Designing a small binder for a plasmid stabilization system protein

The site on this target, a plasmid stabilization system protein from Pasteurellaceae, mixes two kinds of chemistry. Its mostly helical surface sets aromatic and aliphatic side chains among acidic ones, so a binder has to cover greasy patches without stranding the charges beside them. The binder is a 94-residue miniprotein that approaches mainly with its strands. All structures and binding effects described here are computed, and none has been measured.

Target sequence: MVPEMPPKKYVVSPQAHTNLENIFLNVAFYTCSYQSSEKLFDELFGTFELLALFPTMGIKGNLNGTREFYKRGYRIVYEVQDEYVIILAVLHCKQNIHKE

Starting binder: MEPLTPEEAAELLRDRFNPRELRNPRGNVAFQFSEPERERNGQRISIPVFLDPDGRARVFFFAREGPYYRYLPELRFTAPLAELERAVEETLRR

The two are predicted to dock like this:
């Protein structure tokens, strides 16, 4: 029998917050549509709510203690704590911006 | 309505905000800045704003929770830049 647990909340780390602002701007630039950026935000934050409800939905991440979930070409890195899921980063799957 | 030039957008924002500006190779410009943080029911609220070239500000609200942020989707709105401060104050009074 599965014990009944209160649902976790999610919170957004400072890094993930910055990631989301940058994603909003970049999508608006390349699509020329802020509506597309808003739709992507709705989908990402809806996914964060699902991760709070189902914390094991993502796969184990590269860093010990993290998990990852993929949505719309974005990699969501998160950590499961007792009372919340912490969204640690939101990264584009194509991370091929080379800098020297 | 014609899109703002980068110079027009920068001038509109400069005195009140310190906007971040991102330009793609096609010359499109987007602006991101924050309204000054406010307090609501004892919580600090972070208010990132994204300005499109037509002068529409898209405004998001996050409550500070220790070192983290909690998104407040029910408060999100879009408004003309000229109405931004009033609209933020009205939204937070709710």

In the starting model, the binder's first two strands lie over target L25, F29, C32 and Y34. Binder F50, F60, F62 and Y71 cover a patch that includes target F24, F41 and F45, while binder Y68 and Y69 meet the stretch from target V11 to H17. Binder R58 and R76 form salt bridges with target E38 and D42, respectively. Every swap below is in the binder, and each variant is made from the running best and compared with it.

L22V leaves predicted binding about where it was. The leucine, on the first strand, rests against target L25 and F29, and the shorter valine still reaches both. The starting design remains the running best.

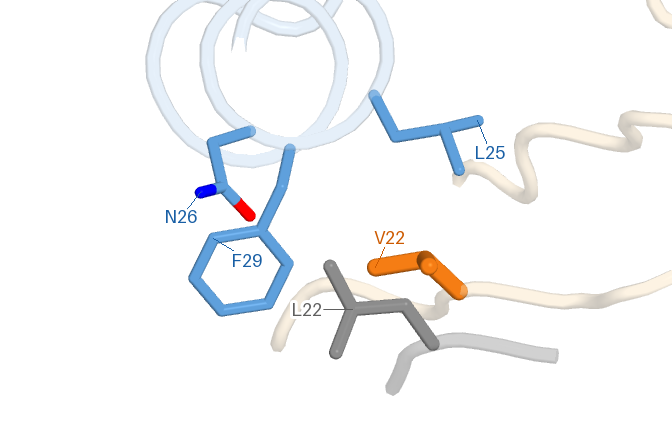
L22V beside target L25, N26 and F29, with the old side chain in gray, the new one in orange and target residues in blue. These views use one predicted model apiece and draw its polar contacts as dashes; the text follows the consensus of the predictions, so the two can differ.

F50L makes a poorer predicted binder and is dropped. From the fifth strand, the phenylalanine spans target E21, F24 and L25, whereas leucine holds only F24. Binder Q32 picks up a hydrogen bond to target E21 and binder Y71 reaches target F41, but these apparently do not replace the coverage of a broad, flat ring.

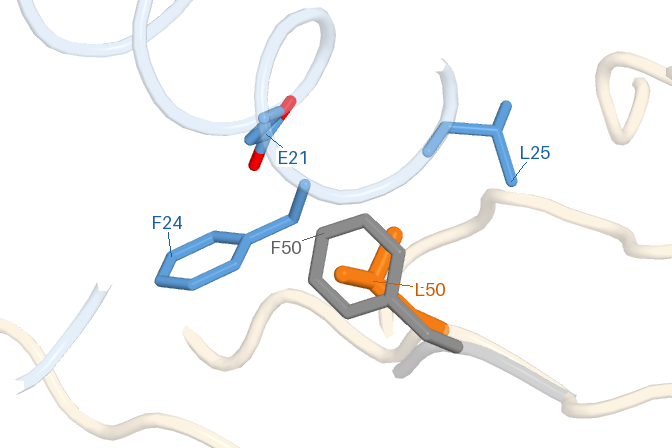
F50L with target E21, F24 and L25.

With R23L, the prediction is essentially unchanged. Arginine and leucine alike only graze target F29 from this first-strand position, so the added hydrophobicity probably has little to bury against. The arginine stays.

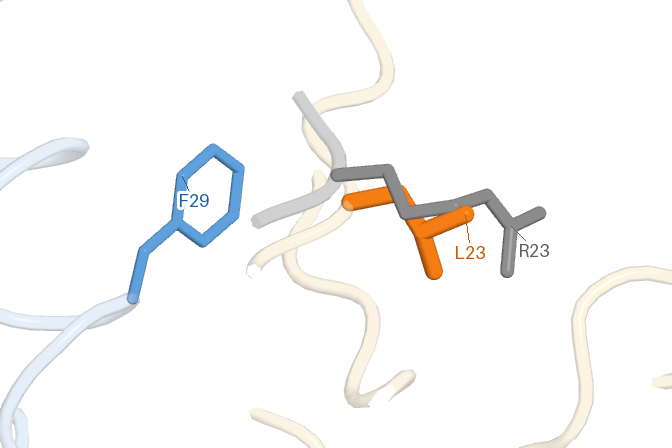
R23L next to target F29.

A30V is neither a better nor a poorer predicted binder, and is not kept. On the second strand, alanine touches target Y34, while valine touches target L25 instead; elsewhere, binder E65 comes to rest on target V11. Trading one hydrophobic neighbor for another may simply be an even exchange.

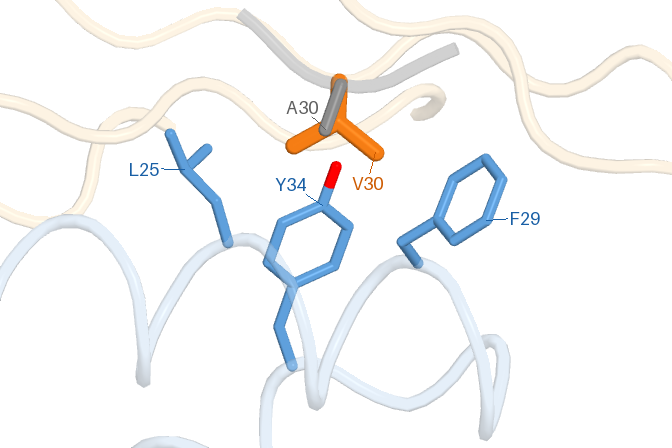
A30V among target L25, F29 and Y34.

F31D+Y69E+R76N gives a far poorer predicted binder and is discarded. The model cannot place it on the target with confidence, so only the old contacts can guide us. Binder F31, on the second strand, brushed target L25 and Y34. Binder Y69, on the seventh, lay against target P14 and H17 and shared a backbone hydrogen bond with V12, and binder R76 reached from a loop to target D42. Losing rings and a salt bridge while adding acids opposite an acidic surface is plausibly costly, but no single swap can be blamed.

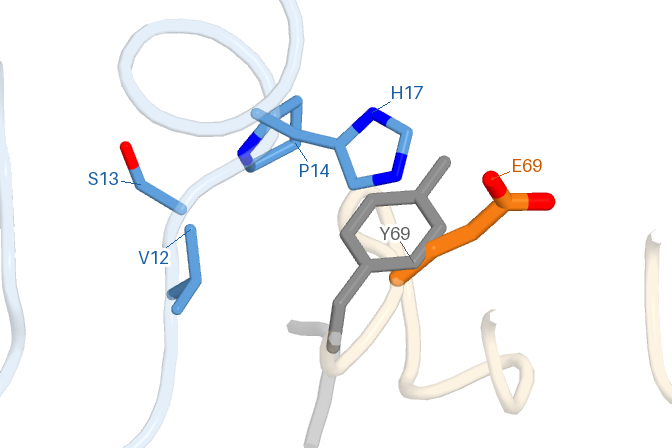
Y69E with target V12, S13, P14 and H17, the variant laid onto the earlier design's pose.

L22I makes no real difference to predicted binding. Isoleucine contacts target L25 and F29 just as leucine does, suggesting that the branching of this side chain matters little. Leucine is retained.

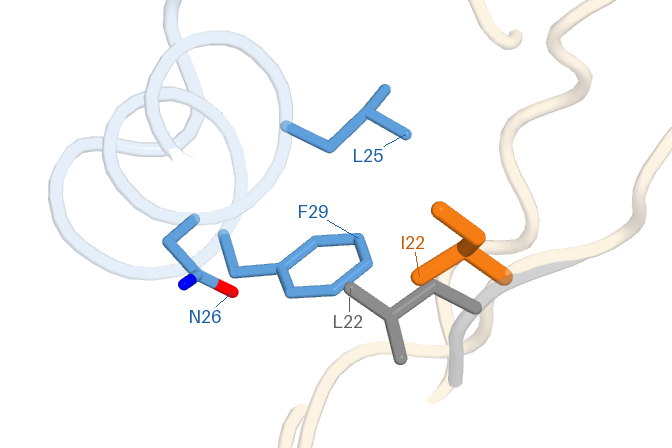
L22I beside target L25, N26 and F29.

L22D also comes out about level as a predicted binder. The aspartate loses target L25 and only skims F29, which might have been expected to hurt. The packing at binder position 22 evidently contributes little in this design, and the running best is unchanged.

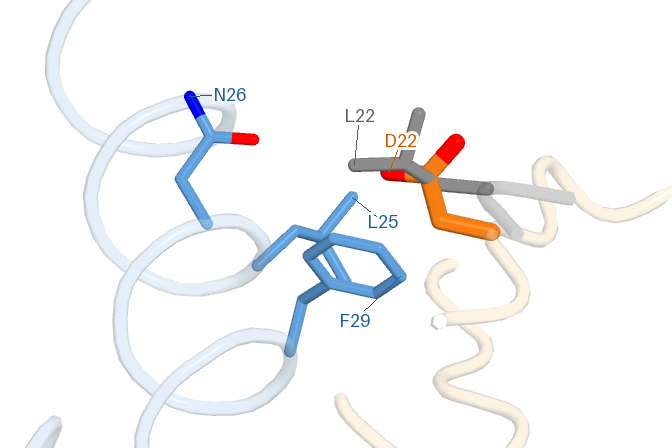
L22D with target L25, N26 and F29.

N24L is a better predicted binder and becomes the running best. The first-strand asparagine both lay against target F29 and hydrogen-bonded to its backbone. Leucine gives up the bond and keeps the packing. A likely reading is that a nonpolar side chain suits the phenyl ring better, and that the hydrogen bond earned little because an amide must shed water to form it.

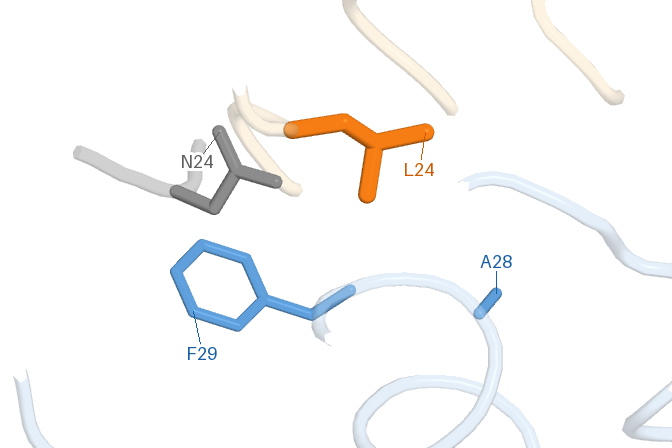
N24L near target A28 and F29, the old binder laid onto the new pose.

R20W+R23K+P25I yields a poorer predicted binder, so N24L alone goes forward. All these swaps are on the first strand. Binder R20 hydrogen-bonded to target N22, but tryptophan finds no lasting partner. Binder K23 forms a salt bridge with target E21, where the arginine only grazed F29. Binder P25 sat on target F29 and C32, while isoleucine sits on target L25. Binder R26 now meets target F29, and binder L22 loses target L25. The strand seems to settle less favorably, though the swaps' effects cannot be separated.

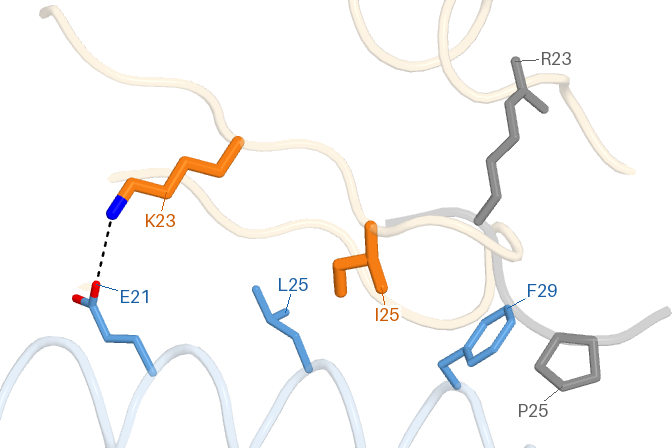
P25I and R23K with target E21, L25 and F29, the old binder laid onto the new pose.

L22K+N28Y+A30L produces a better predicted binder and takes over as the running best, with N24L still in place. Binder K22 keeps the leucine's contacts with target L25 and F29, presumably through its aliphatic stem. At binder position 28, on the second strand, neither asparagine nor tyrosine has a persistent contact at this stage. Binder L30 reaches target L25, A28 and Y34, where alanine met only Y34, although binder F50 lets go of target L25. Leucine bridging neighbors that alanine and valine touched only separately is an attractive explanation, but A30L is not tested alone and the gain belongs to the set.

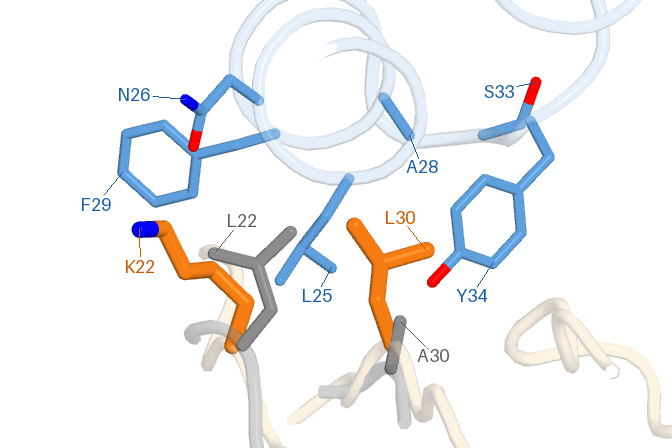
L22K and A30L among target L25, N26, A28, F29, S33 and Y34.

P48S leaves the new running best about as good a predicted binder as before, and is not adopted. The fifth-strand proline hardly meets target E21, whereas serine packs against it and donates a hydrogen bond. Meanwhile binder L24 loses target C32, and binder D52 loses its hydrogen bond to the backbone of target Y34. The gains and losses may cancel.

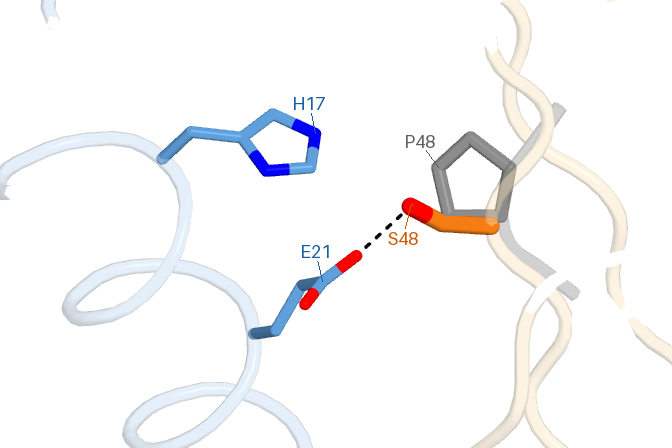
P48S with target H17 and E21.

Q32R+E35D+P48S is a poorer predicted binder and is set aside. Binder Q32, on the second strand, only brushes target E21 and Y34; arginine lies against E21, forms a salt bridge with it and hydrogen-bonds to target T18. Binder S48 again bonds to target E21, and the loop residue at binder position 35 has no stable contact as either acid. Binder P25, F50 and L51 gain contacts, but binder R20 loses target N22, binder K22 loses target F29, and binder L24 loses target C32. The new polar bonds may come at the first strand's expense.

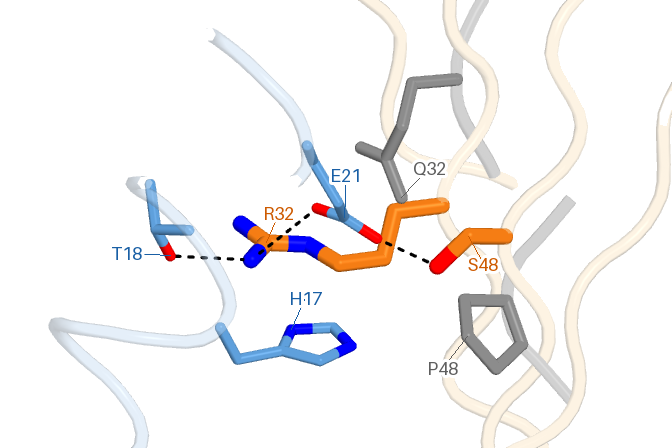
Q32R and P48S with target H17, T18 and E21, the old binder laid onto the new pose.

For V29M+N41R+P80D the outcome is a far poorer predicted binder, and the swaps are dropped. No reliable binding pose emerges. The original residues, on the second strand, a loop and the eighth strand, make no consistent contact with the target, so the contacts do not explain this. A disturbance of the binder's own fold is possible, but that is conjecture.

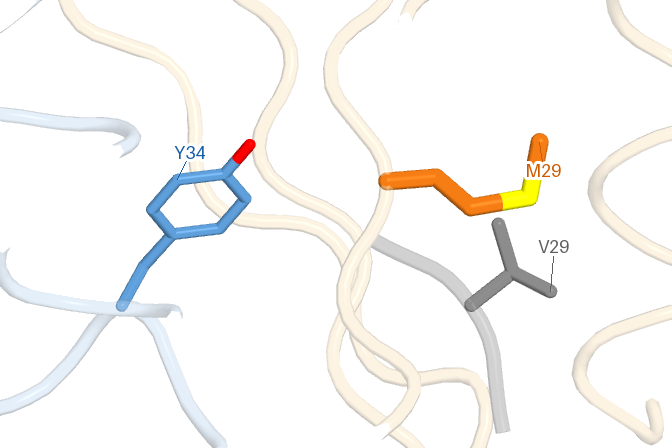
V29M with target Y34, the variant laid onto the earlier design's pose.

Q32R+P48S+A79V comes out as a poorer predicted binder and is not kept. Binder R32 and S48 again engage target E21, while binder position 79, on the eighth strand, stays clear of the target as alanine or valine. Binder P25 and F50 gain packing, but binder R20 loses target N22 and binder K22 leaves both target L25 and F29. Since P48S alone was neutral, suspicion falls on the arginine.

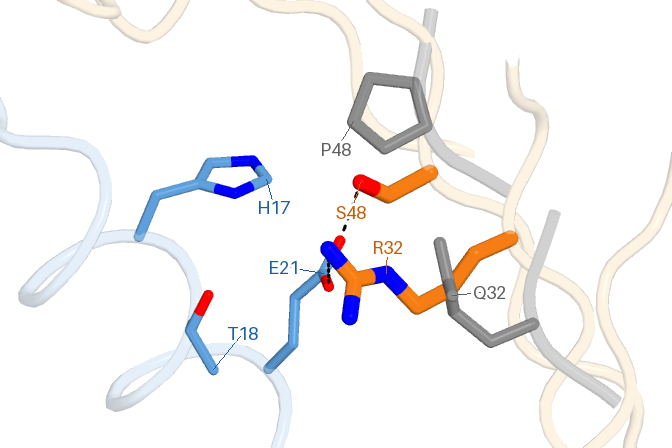
Q32R and P48S near target H17, T18 and E21, the old binder laid onto the new pose.

Q32R by itself is a poorer predicted binder too, so this swap suffices for a loss. The salt bridge with target E21 forms, and binder P25 and F50 gain target F29 and L25, respectively. Once more binder R20, K22 and L24 lose their respective contacts with target N22, F29 and C32. The glutamine stays.

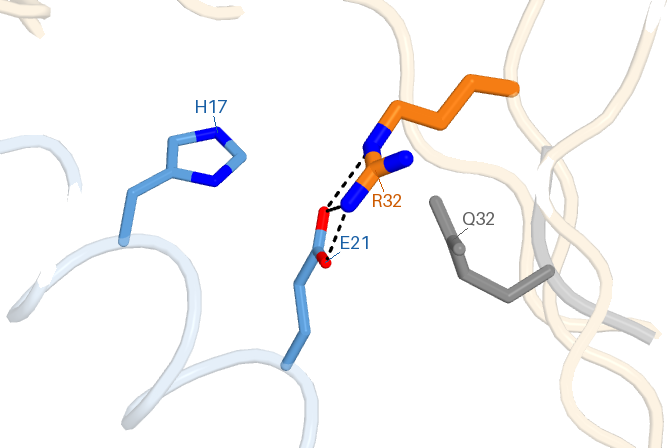
Q32R with target H17 and E21, the old binder laid onto the new pose.

Q32K gives a poorer predicted binder, leaving the running best as it is. Lysine pairs with target E21 and lies against E21 and L25, and binder F50 regains target L25. However, binder L24 loses target C32, and binder F31 and D52 lose their hydrogen bonds involving the main chain at target Y34. With either basic residue, reaching E21 seems to shift the binder at the cost of contacts elsewhere.

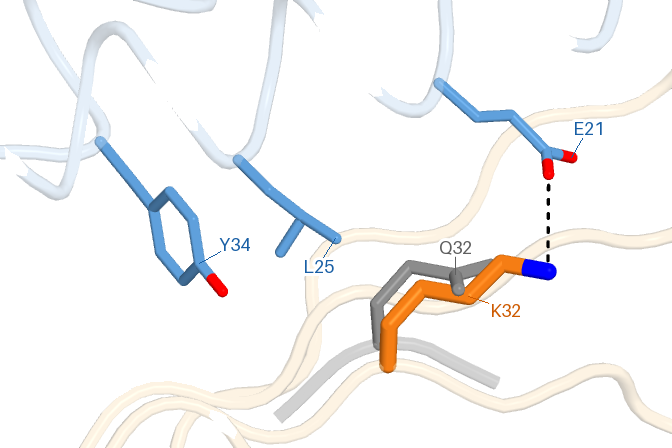
Q32K among target E21, L25 and Y34.

The best design overall carries L22K+N24L+N28Y+A30L. It is a far better predicted binder than the start, and its interface is modelled with confidence.

Final binder: MEPLTPEEAAELLRDRFNPREKRLPRGYVLFQFSEPERERNGQRISIPVFLDPDGRARVFFFAREGPYYRYLPELRFTAPLAELERAVEETLRR

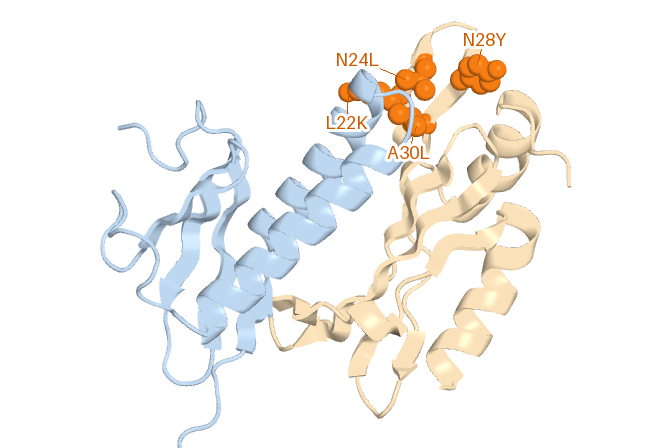
The whole final complex, with the target in pale blue, the binder in pale orange and the side chains that differ from the start as orange spheres.

The predictions favor broad nonpolar coverage of this target. They favor leucine at binder position 24, against target F29 and C32, and phenylalanine over leucine at binder position 50, against target F24. Leucine at binder position 30 spans target L25, A28 and Y34, though its benefit is seen only in combination. Binder position 22 is tolerant, as is 23 in its one solo test.

The rest of the modelled interface is carried by binder aromatics F60, F62, Y68, Y69 and Y71, by binder R58 and R76 facing target E38 and D42, and by hydrogen bonds from binder R20 to target N22 and from binder F31 and D52 to target Y34. None of these is varied alone, so keeping them is a cautious choice. The predictions argue against stripping several such contacts at once, against assuming that residues outside the interface are free to change, and against arginine or lysine at binder position 32. No variant that adds a polar bond to target E21 improves predicted binding.